Substitutions in a minibinder against a ParB/Sulfiredoxin domain-containing protein

The target was a ParB/Sulfiredoxin domain-containing protein from Alphaproteobacteria.

Target sequence: MAIRLATLPVREVMELTGVRSYPRWAGGVTVDDGLIERHLANDDLIAPEEGRDPNAPVPAAEHAGRIAWLIRNVHPNRCSVTIRDGHIQDGNHRFAAALYRGDDLVSCCIME

Starting binder sequence: MTFLEQIQKIFDEVKKEKPNASPEQQFDYALGIQKARQQVIDSPDEKSAFEKIENNPKLRPYVDLLKELVEDIKNQ

Structure prediction before any mutation:
Amino acid sequence: MAIRLATLPVREVMELTGVRSYPRWAGGVTVDDGLIERHLANDDLIAPEEGRDPNAPVPAAEHAGRIAWLIRNVHPNRCSVTIRDGHIQDGNHRFAAALYRGDDLVSCCIME
Amino acid sequence: MTFLEQIQKIFDEVKKEKPNASPEQQFDYALGIQKARQQVIDSPDEKSAFEKIENNPKLRPYVDLLKELVEDIKNQ
Repeated sequence: MAIRLATLPVREVMELTGVRSYPRWAGGVTVDDGLIERHLANDDLIAPEEGRDPNAPVPAAEHAGRIAWLIRNVHPNRCSVTIRDGHIQDGNHRFAAALYRGDDLVSCCIME
Repeated sequence: MTFLEQIQKIFDEVKKEKPNASPEQQFDYALGIQKARQQVIDSPDEKSAFEKIENNPKLRPYVDLLKELVEDIKNQ
């Protein structure tokens, strides 16, 4: 088992993790460009929080608000995603923000 | 120093402080520390954010490293 830190093409991360459009969250929930765009236009942003039940479904609008907050408030060079066992273990909202922005590269922490 | 190089320093420190932990345990510890750093970077009140780290036994050994790395990224 080895740890790899790398800046990778976004397309490569999509291949490594099976993400084809946006990540999917609990309950099969996802987002699209339109939903994220509406949250940005309305300043309907949701900052990161601690202490949330990871098993509780969260509606698509809440995911989009979290993504929109990251787009507005967090520079891409201060974000990473964690990849483990062929999926994003941490950073799904950060990766969604990168996808929405059209970023070419993303910083990754990979356990392989 | 790039953002990934800063993350590498966190991994190096965890390996040094926990040499007997499995690679998986070292990975999980280091990611927890990086997550705490991200919370400081995102916080409007850096002093309060570091007080929380100082009061967390798992994070406290890394507080000086985190202060250094947060200062470094802020200068970029």

All structures and binding effects described here were computed, not measured.

1. The first variant, F3M/D42E in binder helices 1 and 2, greatly improved predicted binding over the starting design. M3 kept the phenylalanine's contacts with target R78, C79 and S80 but let go of N77. D42 had rested against target W69, whereas E42 made a backbone hydrogen bond to it, touched target L70 and V74, and formed a salt bridge with target R94. Glutamate's extra methylene plausibly brought the charge within reach of the arginine, although neither substitution was tested alone. Binder Q34 also gained a hydrogen bond to target S80. This variant became the template.

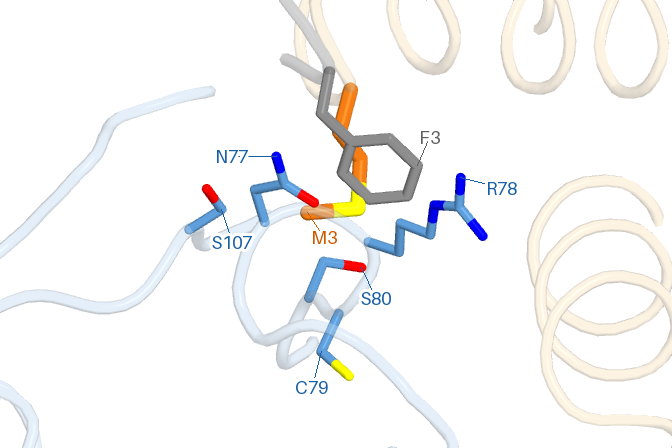
F3M is shown near target N77, R78, C79, S80 and S107, with the old side chain in gray, the new one in orange and target residues in blue. Only one of the repeated predictions is pictured each time, with dashes for its possible hydrogen bonds; the description keeps to bonds found in a majority of the models.

2. K35N, in helix 2, was predicted to improve binding. The asparagine lay against target D90, as the lysine had, so the local contact does not explain the gain. Farther away, binder K74 came into contact with target R78 and made a backbone hydrogen bond to it, suggesting that the shorter side chain let the binder settle a little differently. K35N was added to the template.

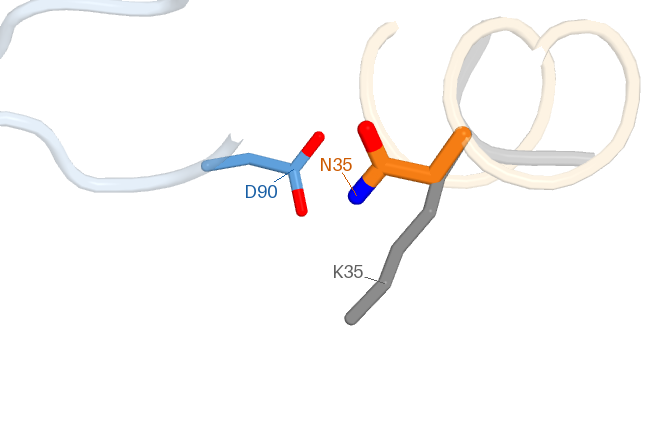
K35N is shown beside target D90.

3. With S43F, in the loop after helix 2, predicted binding was sharply reduced. The serine had only grazed target P48, and the phenylalanine made fuller contact with it. However, the backbone hydrogen bonds from binder E42 to target W69 and from binder K74 to target R78 disappeared. Making room for the ring may have cost more than its nonpolar contact returned.

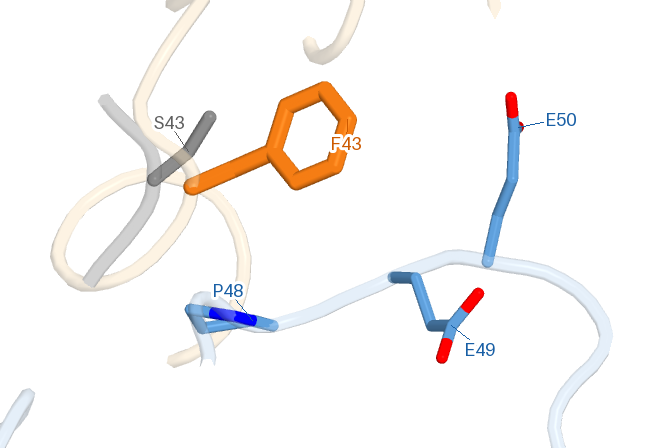
S43F is shown with target P48, E49 and E50.

4. L4Y, in helix 1, was predicted to impair binding severely. The leucine had fitted against target strand residues L5, A6 and S107. With tyrosine, the binder could not be placed reliably, so no new contacts could be read. A long, rigid ring with a polar tip may be too large for this site.

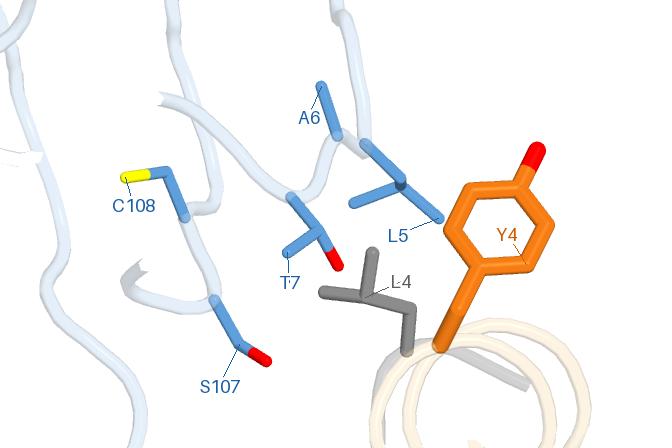
L4Y is shown near target L5, A6, T7 and S107.

5. Pairing a helix 2 substitution with one at the C-terminus, E42L/Q76F greatly reduced predicted binding. L42 still touched target L70 and V74 and reached P48, but it lacked the salt bridge to target R94 and the backbone hydrogen bond to W69. F76 leaned on target N77, which the glutamine had only brushed, while binder K74 lost its hold on target R78. Removing the charge is a likely cause, though the pair does not isolate it.

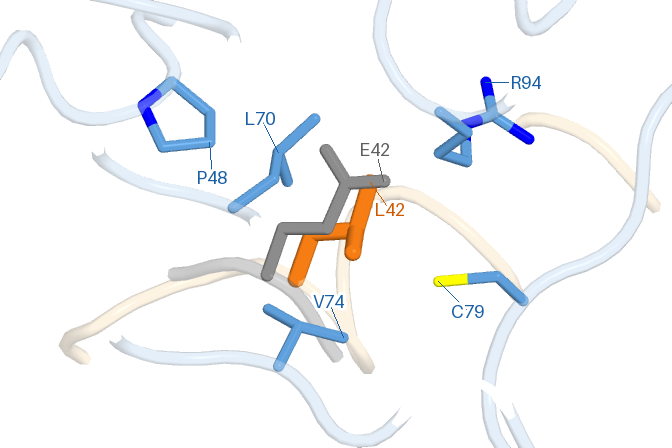
E42L is shown among target P48, L70, V74, C79 and R94.

6. L31F, in helix 2, left predicted binding essentially unchanged. The leucine had contacted target T82, and the phenylalanine extended that contact to target Q89 and D90. These polar neighbors probably offer a hydrophobic ring little reward for the added surface. The substitution was not carried forward.

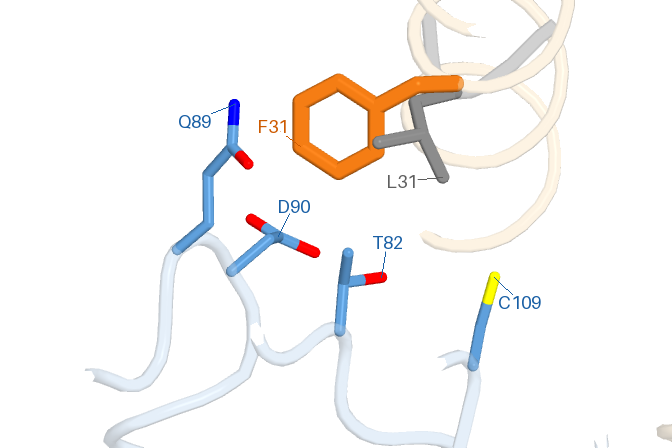
L31F is shown with target T82, Q89, D90 and C109.

7. Predicted binding fell steeply with S43D/K74G, in the loop after helix 2 and in helix 4. D43 found no lasting partner in place of the serine's light touch on target P48. G74 hardly reached target R78, where the lysine had supplied both packing and a backbone hydrogen bond. Glycine tends to loosen helices, and aspartate put a negative charge beside binder E42, so either substitution could have contributed.

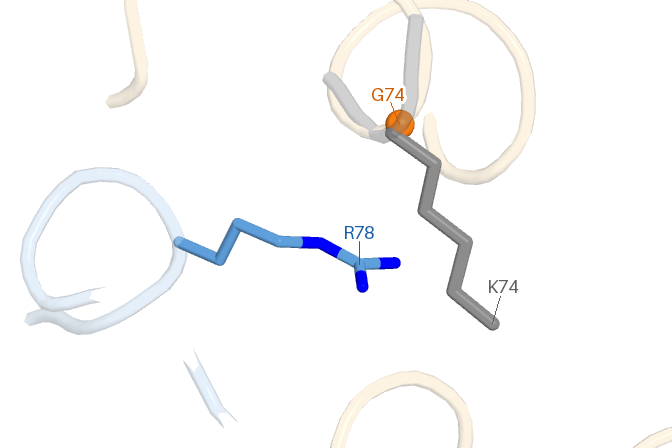
K74G is shown next to target R78.

8. L31A/P44G, in helix 2 and the following loop, was predicted to impair binding strongly. A31 only skimmed target T82 and Q89. G44 gave up the proline's contacts with target A47 and W69 for a faint one with E49, and binder E42 and K74 lost their backbone hydrogen bonds to the target. Exchanging rigid proline for flexible glycine may have slackened the loop, but this variant alone could not apportion the loss.

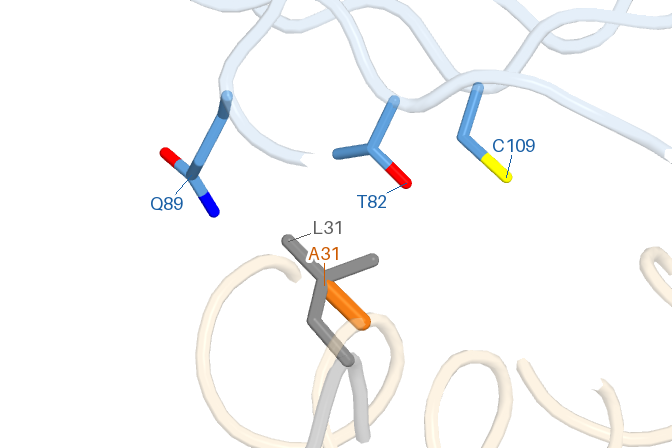
L31A is shown with target T82, Q89 and C109.

9. I73Y, in helix 4, greatly reduced predicted binding. The isoleucine had sat against target R78, and the tyrosine variant gave no trustworthy arrangement of the complex. The reason is therefore uncertain, though a compact aliphatic group may fit beside the arginine more easily than a long aromatic one.

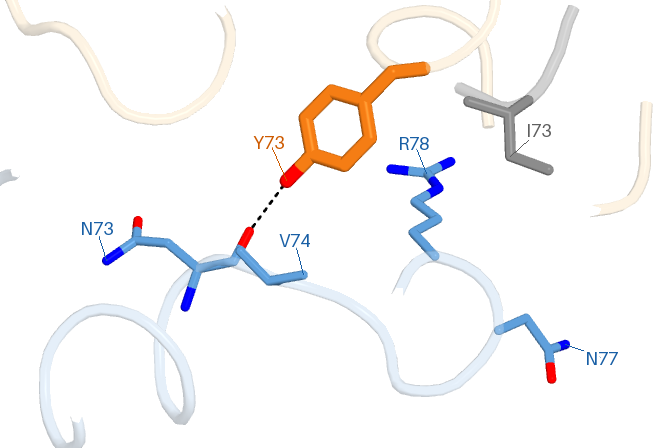
I73Y is shown near target N73, V74, N77 and R78.

10. The loop substitution P44A reduced predicted binding. Alanine preserved the proline's contact with target W69 but not with A47, and binder K74 parted from target R78. Proline probably serves both as a small nonpolar surface and as a restraint on the loop, which would also fit the result for the variant containing P44G.

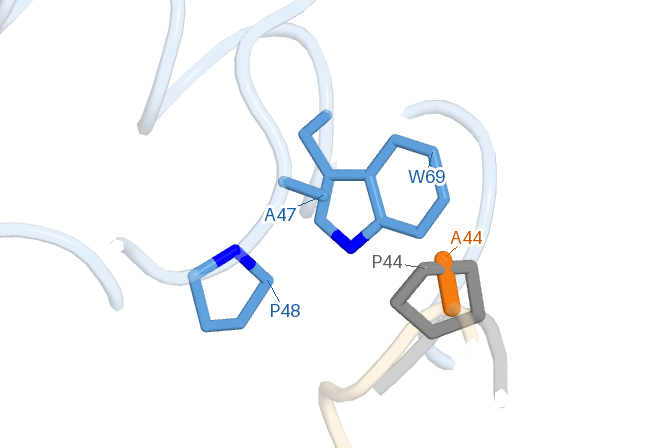
P44A is shown with target A47, P48 and W69.

11. With Q38W, in helix 2, predicted binding was much reduced. The glutamine had hydrogen-bonded to the backbone of target R78 while lying against R94. Tryptophan spread across target V74, R78, C79 and R94 but did not make that bond, and binder Q34 lost its own bond to target S80. Broader contact apparently could not replace well-aligned polar interactions.

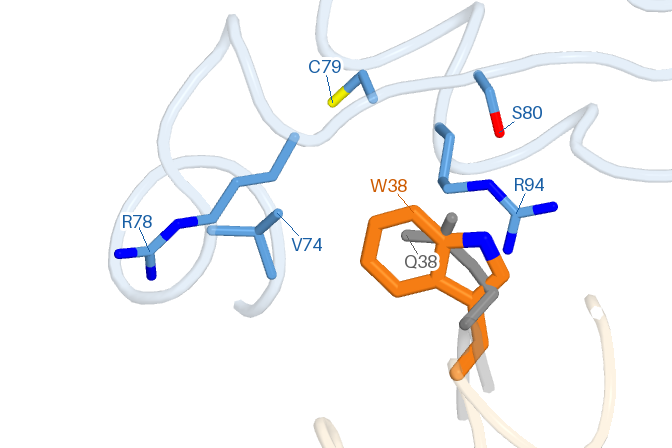
Q38W is shown among target V74, R78, C79, S80 and R94.

12. I7L, in helix 1, was predicted to impair binding. The side chain moved from target L5 to target S80 and C109. Meanwhile, binder Q38 lost its hydrogen bond to the target R78 backbone, and binder N35 left target D90. Leucine and isoleucine have the same size but branch at different atoms, so shape seems to matter here as well as hydrophobicity.

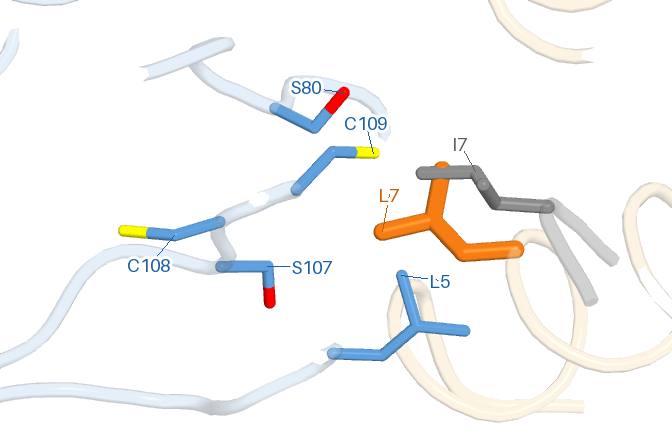
I7L is shown near target L5, S80, S107 and C109.

13. Q34N, in helix 2, brought a large reduction in predicted binding. Asparagine still hydrogen-bonded to target S80, and binder Q38 even gained contacts, but binder N35 separated from target D90 and binder K74 from target R78. Keeping the bond with a shorter side chain may have drawn the binder into a less favorable position.

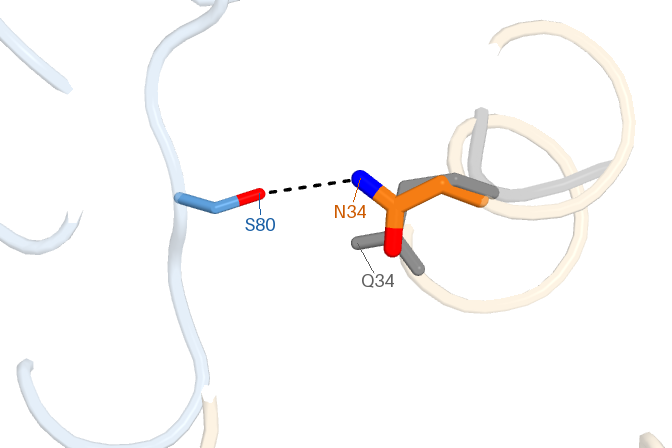
Q34N is shown beside target S80.

14. Predicted binding was reduced by Q38Y, in helix 2. Tyrosine retained the glutamine's bond to the target R78 backbone and its contact with R94, and added bonds to target S80. Binder Q34, however, lost its bond to that serine. Both aromatic residues tried at position 38 thus appeared to displace a neighbor, and tyrosine's own hydrogen bonds may explain why it cost less than tryptophan.

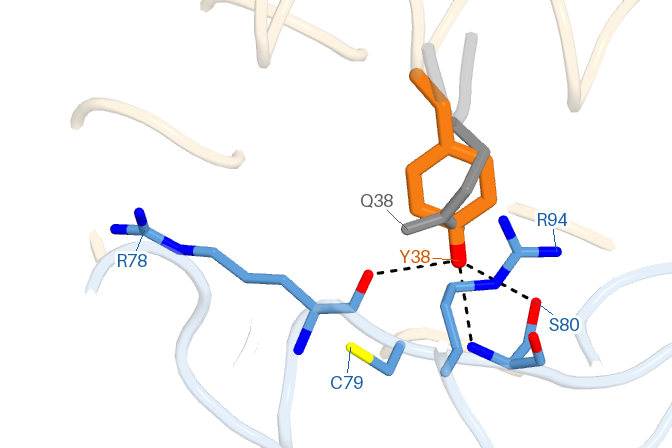
Q38Y is shown with target R78, C79, S80 and R94.

15. L4Y/K52S, in helices 1 and 3, was predicted to impair binding greatly. In the template, L4 contacted target L5, A6 and S107, while K52 had no persistent partner. The variant had no dependable binding geometry. Because L4Y alone had behaved the same way, it was probably sufficient for the loss, and K52S did not rescue it.

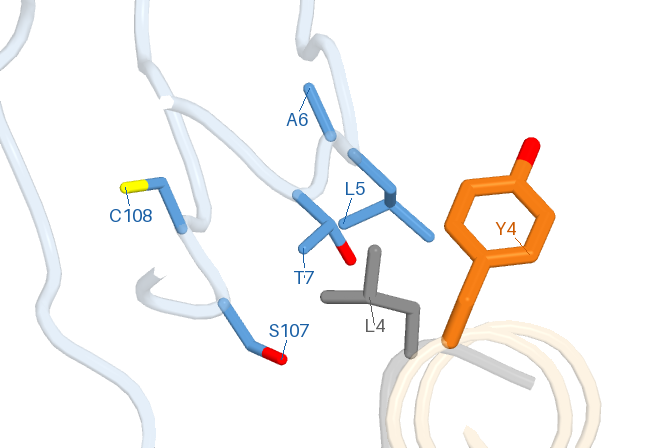
L4Y is shown alongside target L5, A6, T7, S107 and C108.

16. Q34M, in helix 2, strongly reduced predicted binding. Methionine lay against target C109 instead of hydrogen-bonding to S80, and binder Q38 and I41 lost their interactions with target R78. Together with Q34N, this suggests that position 34 needs both the reach of glutamine and its amide.

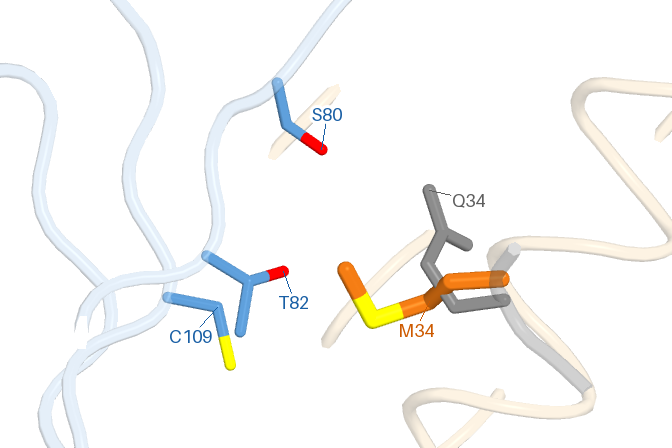
Q34M is shown near target S80, T82 and C109.

17. L31A on its own, in helix 2, greatly improved predicted binding. Alanine made only marginal contact with target T82, where the leucine had rested. In helix 1, however, binder M3 gained contact with target S107, I7 with target C109 and F11 with target L5. Less bulk may have let the binder seat more closely, although phenylalanine had been tolerated and similar gains appeared in poorer variants, so the contacts are an incomplete explanation. The result also pointed to P44G as the harmful part of variant 8. L31A joined the template.

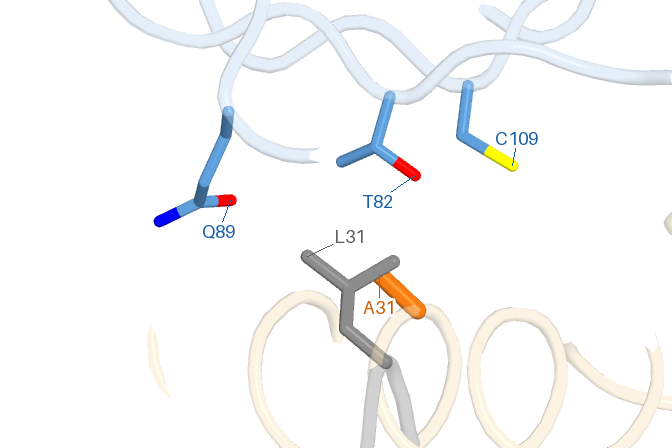
L31A is shown beside target T82, Q89 and C109.

18. S43T, in the loop after helix 2, was predicted to impair binding severely. Neither residue held a steady contact with the target, so the effect was presumably indirect. Binder Q38 lost contact with target C79 and a hydrogen bond to S80, and the backbone bond to target R78 passed from binder K74 to I73. Threonine's branched side chain may disfavor a loop shape that serine allows.

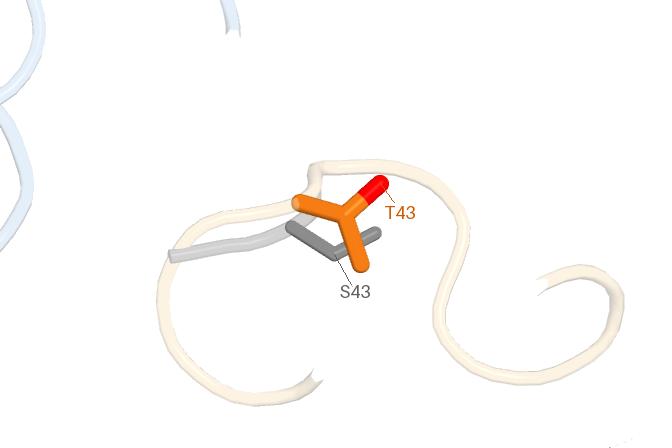
S43T is shown with no target residue close enough to be drawn.

19. P23A/S43T, at the start of helix 2 and in the loop after it, greatly reduced predicted binding. The proline had lightly touched target M1, I3 and M111, and alanine stayed faintly in touch with I3 and M111. T43 again had no stable partner, and binder K74 disengaged from target R78. S43T alone had caused a large loss, so the effect of P23A remained unresolved.

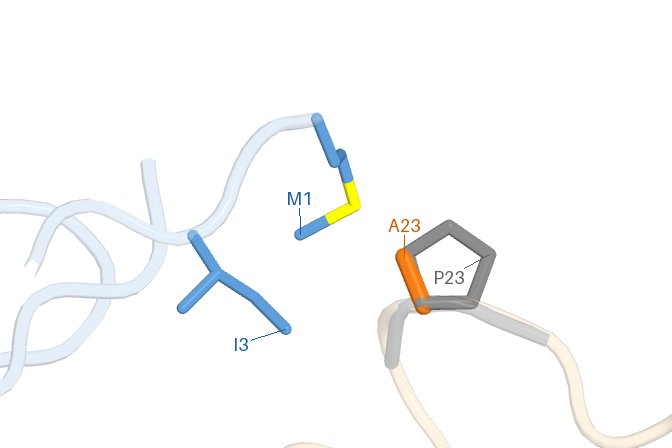
P23A is shown near target M1 and I3.

The best design was variant 17, which carried F3M/L31A/K35N/D42E and had greatly improved predicted binding relative to the start.

Final binder sequence: MTMLEQIQKIFDEVKKEKPNASPEQQFDYAAGIQNARQQVIESPDEKSAFEKIENNPKLRPYVDLLKELVEDIKNQ

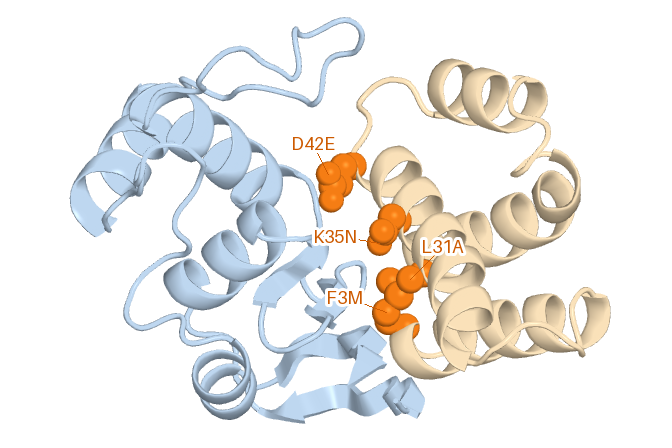
The whole final complex is shown with the target in pale blue, the binder in pale orange and the side chains that differ from the start as orange spheres.

For this target, the predictions favored a hydrophobic patch beside a closely fitted polar network. Binder L4, I7, F11 and F27 covered the target strands around I3, L5 and C109, with M3 alongside target R78 to S80. Leucine was preferred to tyrosine at position 4, and isoleucine to leucine at position 7.

Along helix 2, the favored design placed acidic side chains opposite target arginines: E24 and D28, which were never varied, at R84, and E42 at R94. Between them it used amides, with Q34 and Q38 bonding to the target's R78 to S80 loop and N35 to target T82, and a small alanine at position 31. Serine at 43 and proline at 44 suited the binder loop near target A47 and W69, while I73 and K74 held target R78.

The predictions argued against aromatic residues at binder positions 4, 38, 43 and 73, against shortening Q34 or removing its amide, and against even modest changes to S43 or P44. They favored preserving the hydrogen-bond network and the loop over adding contact with larger side chains.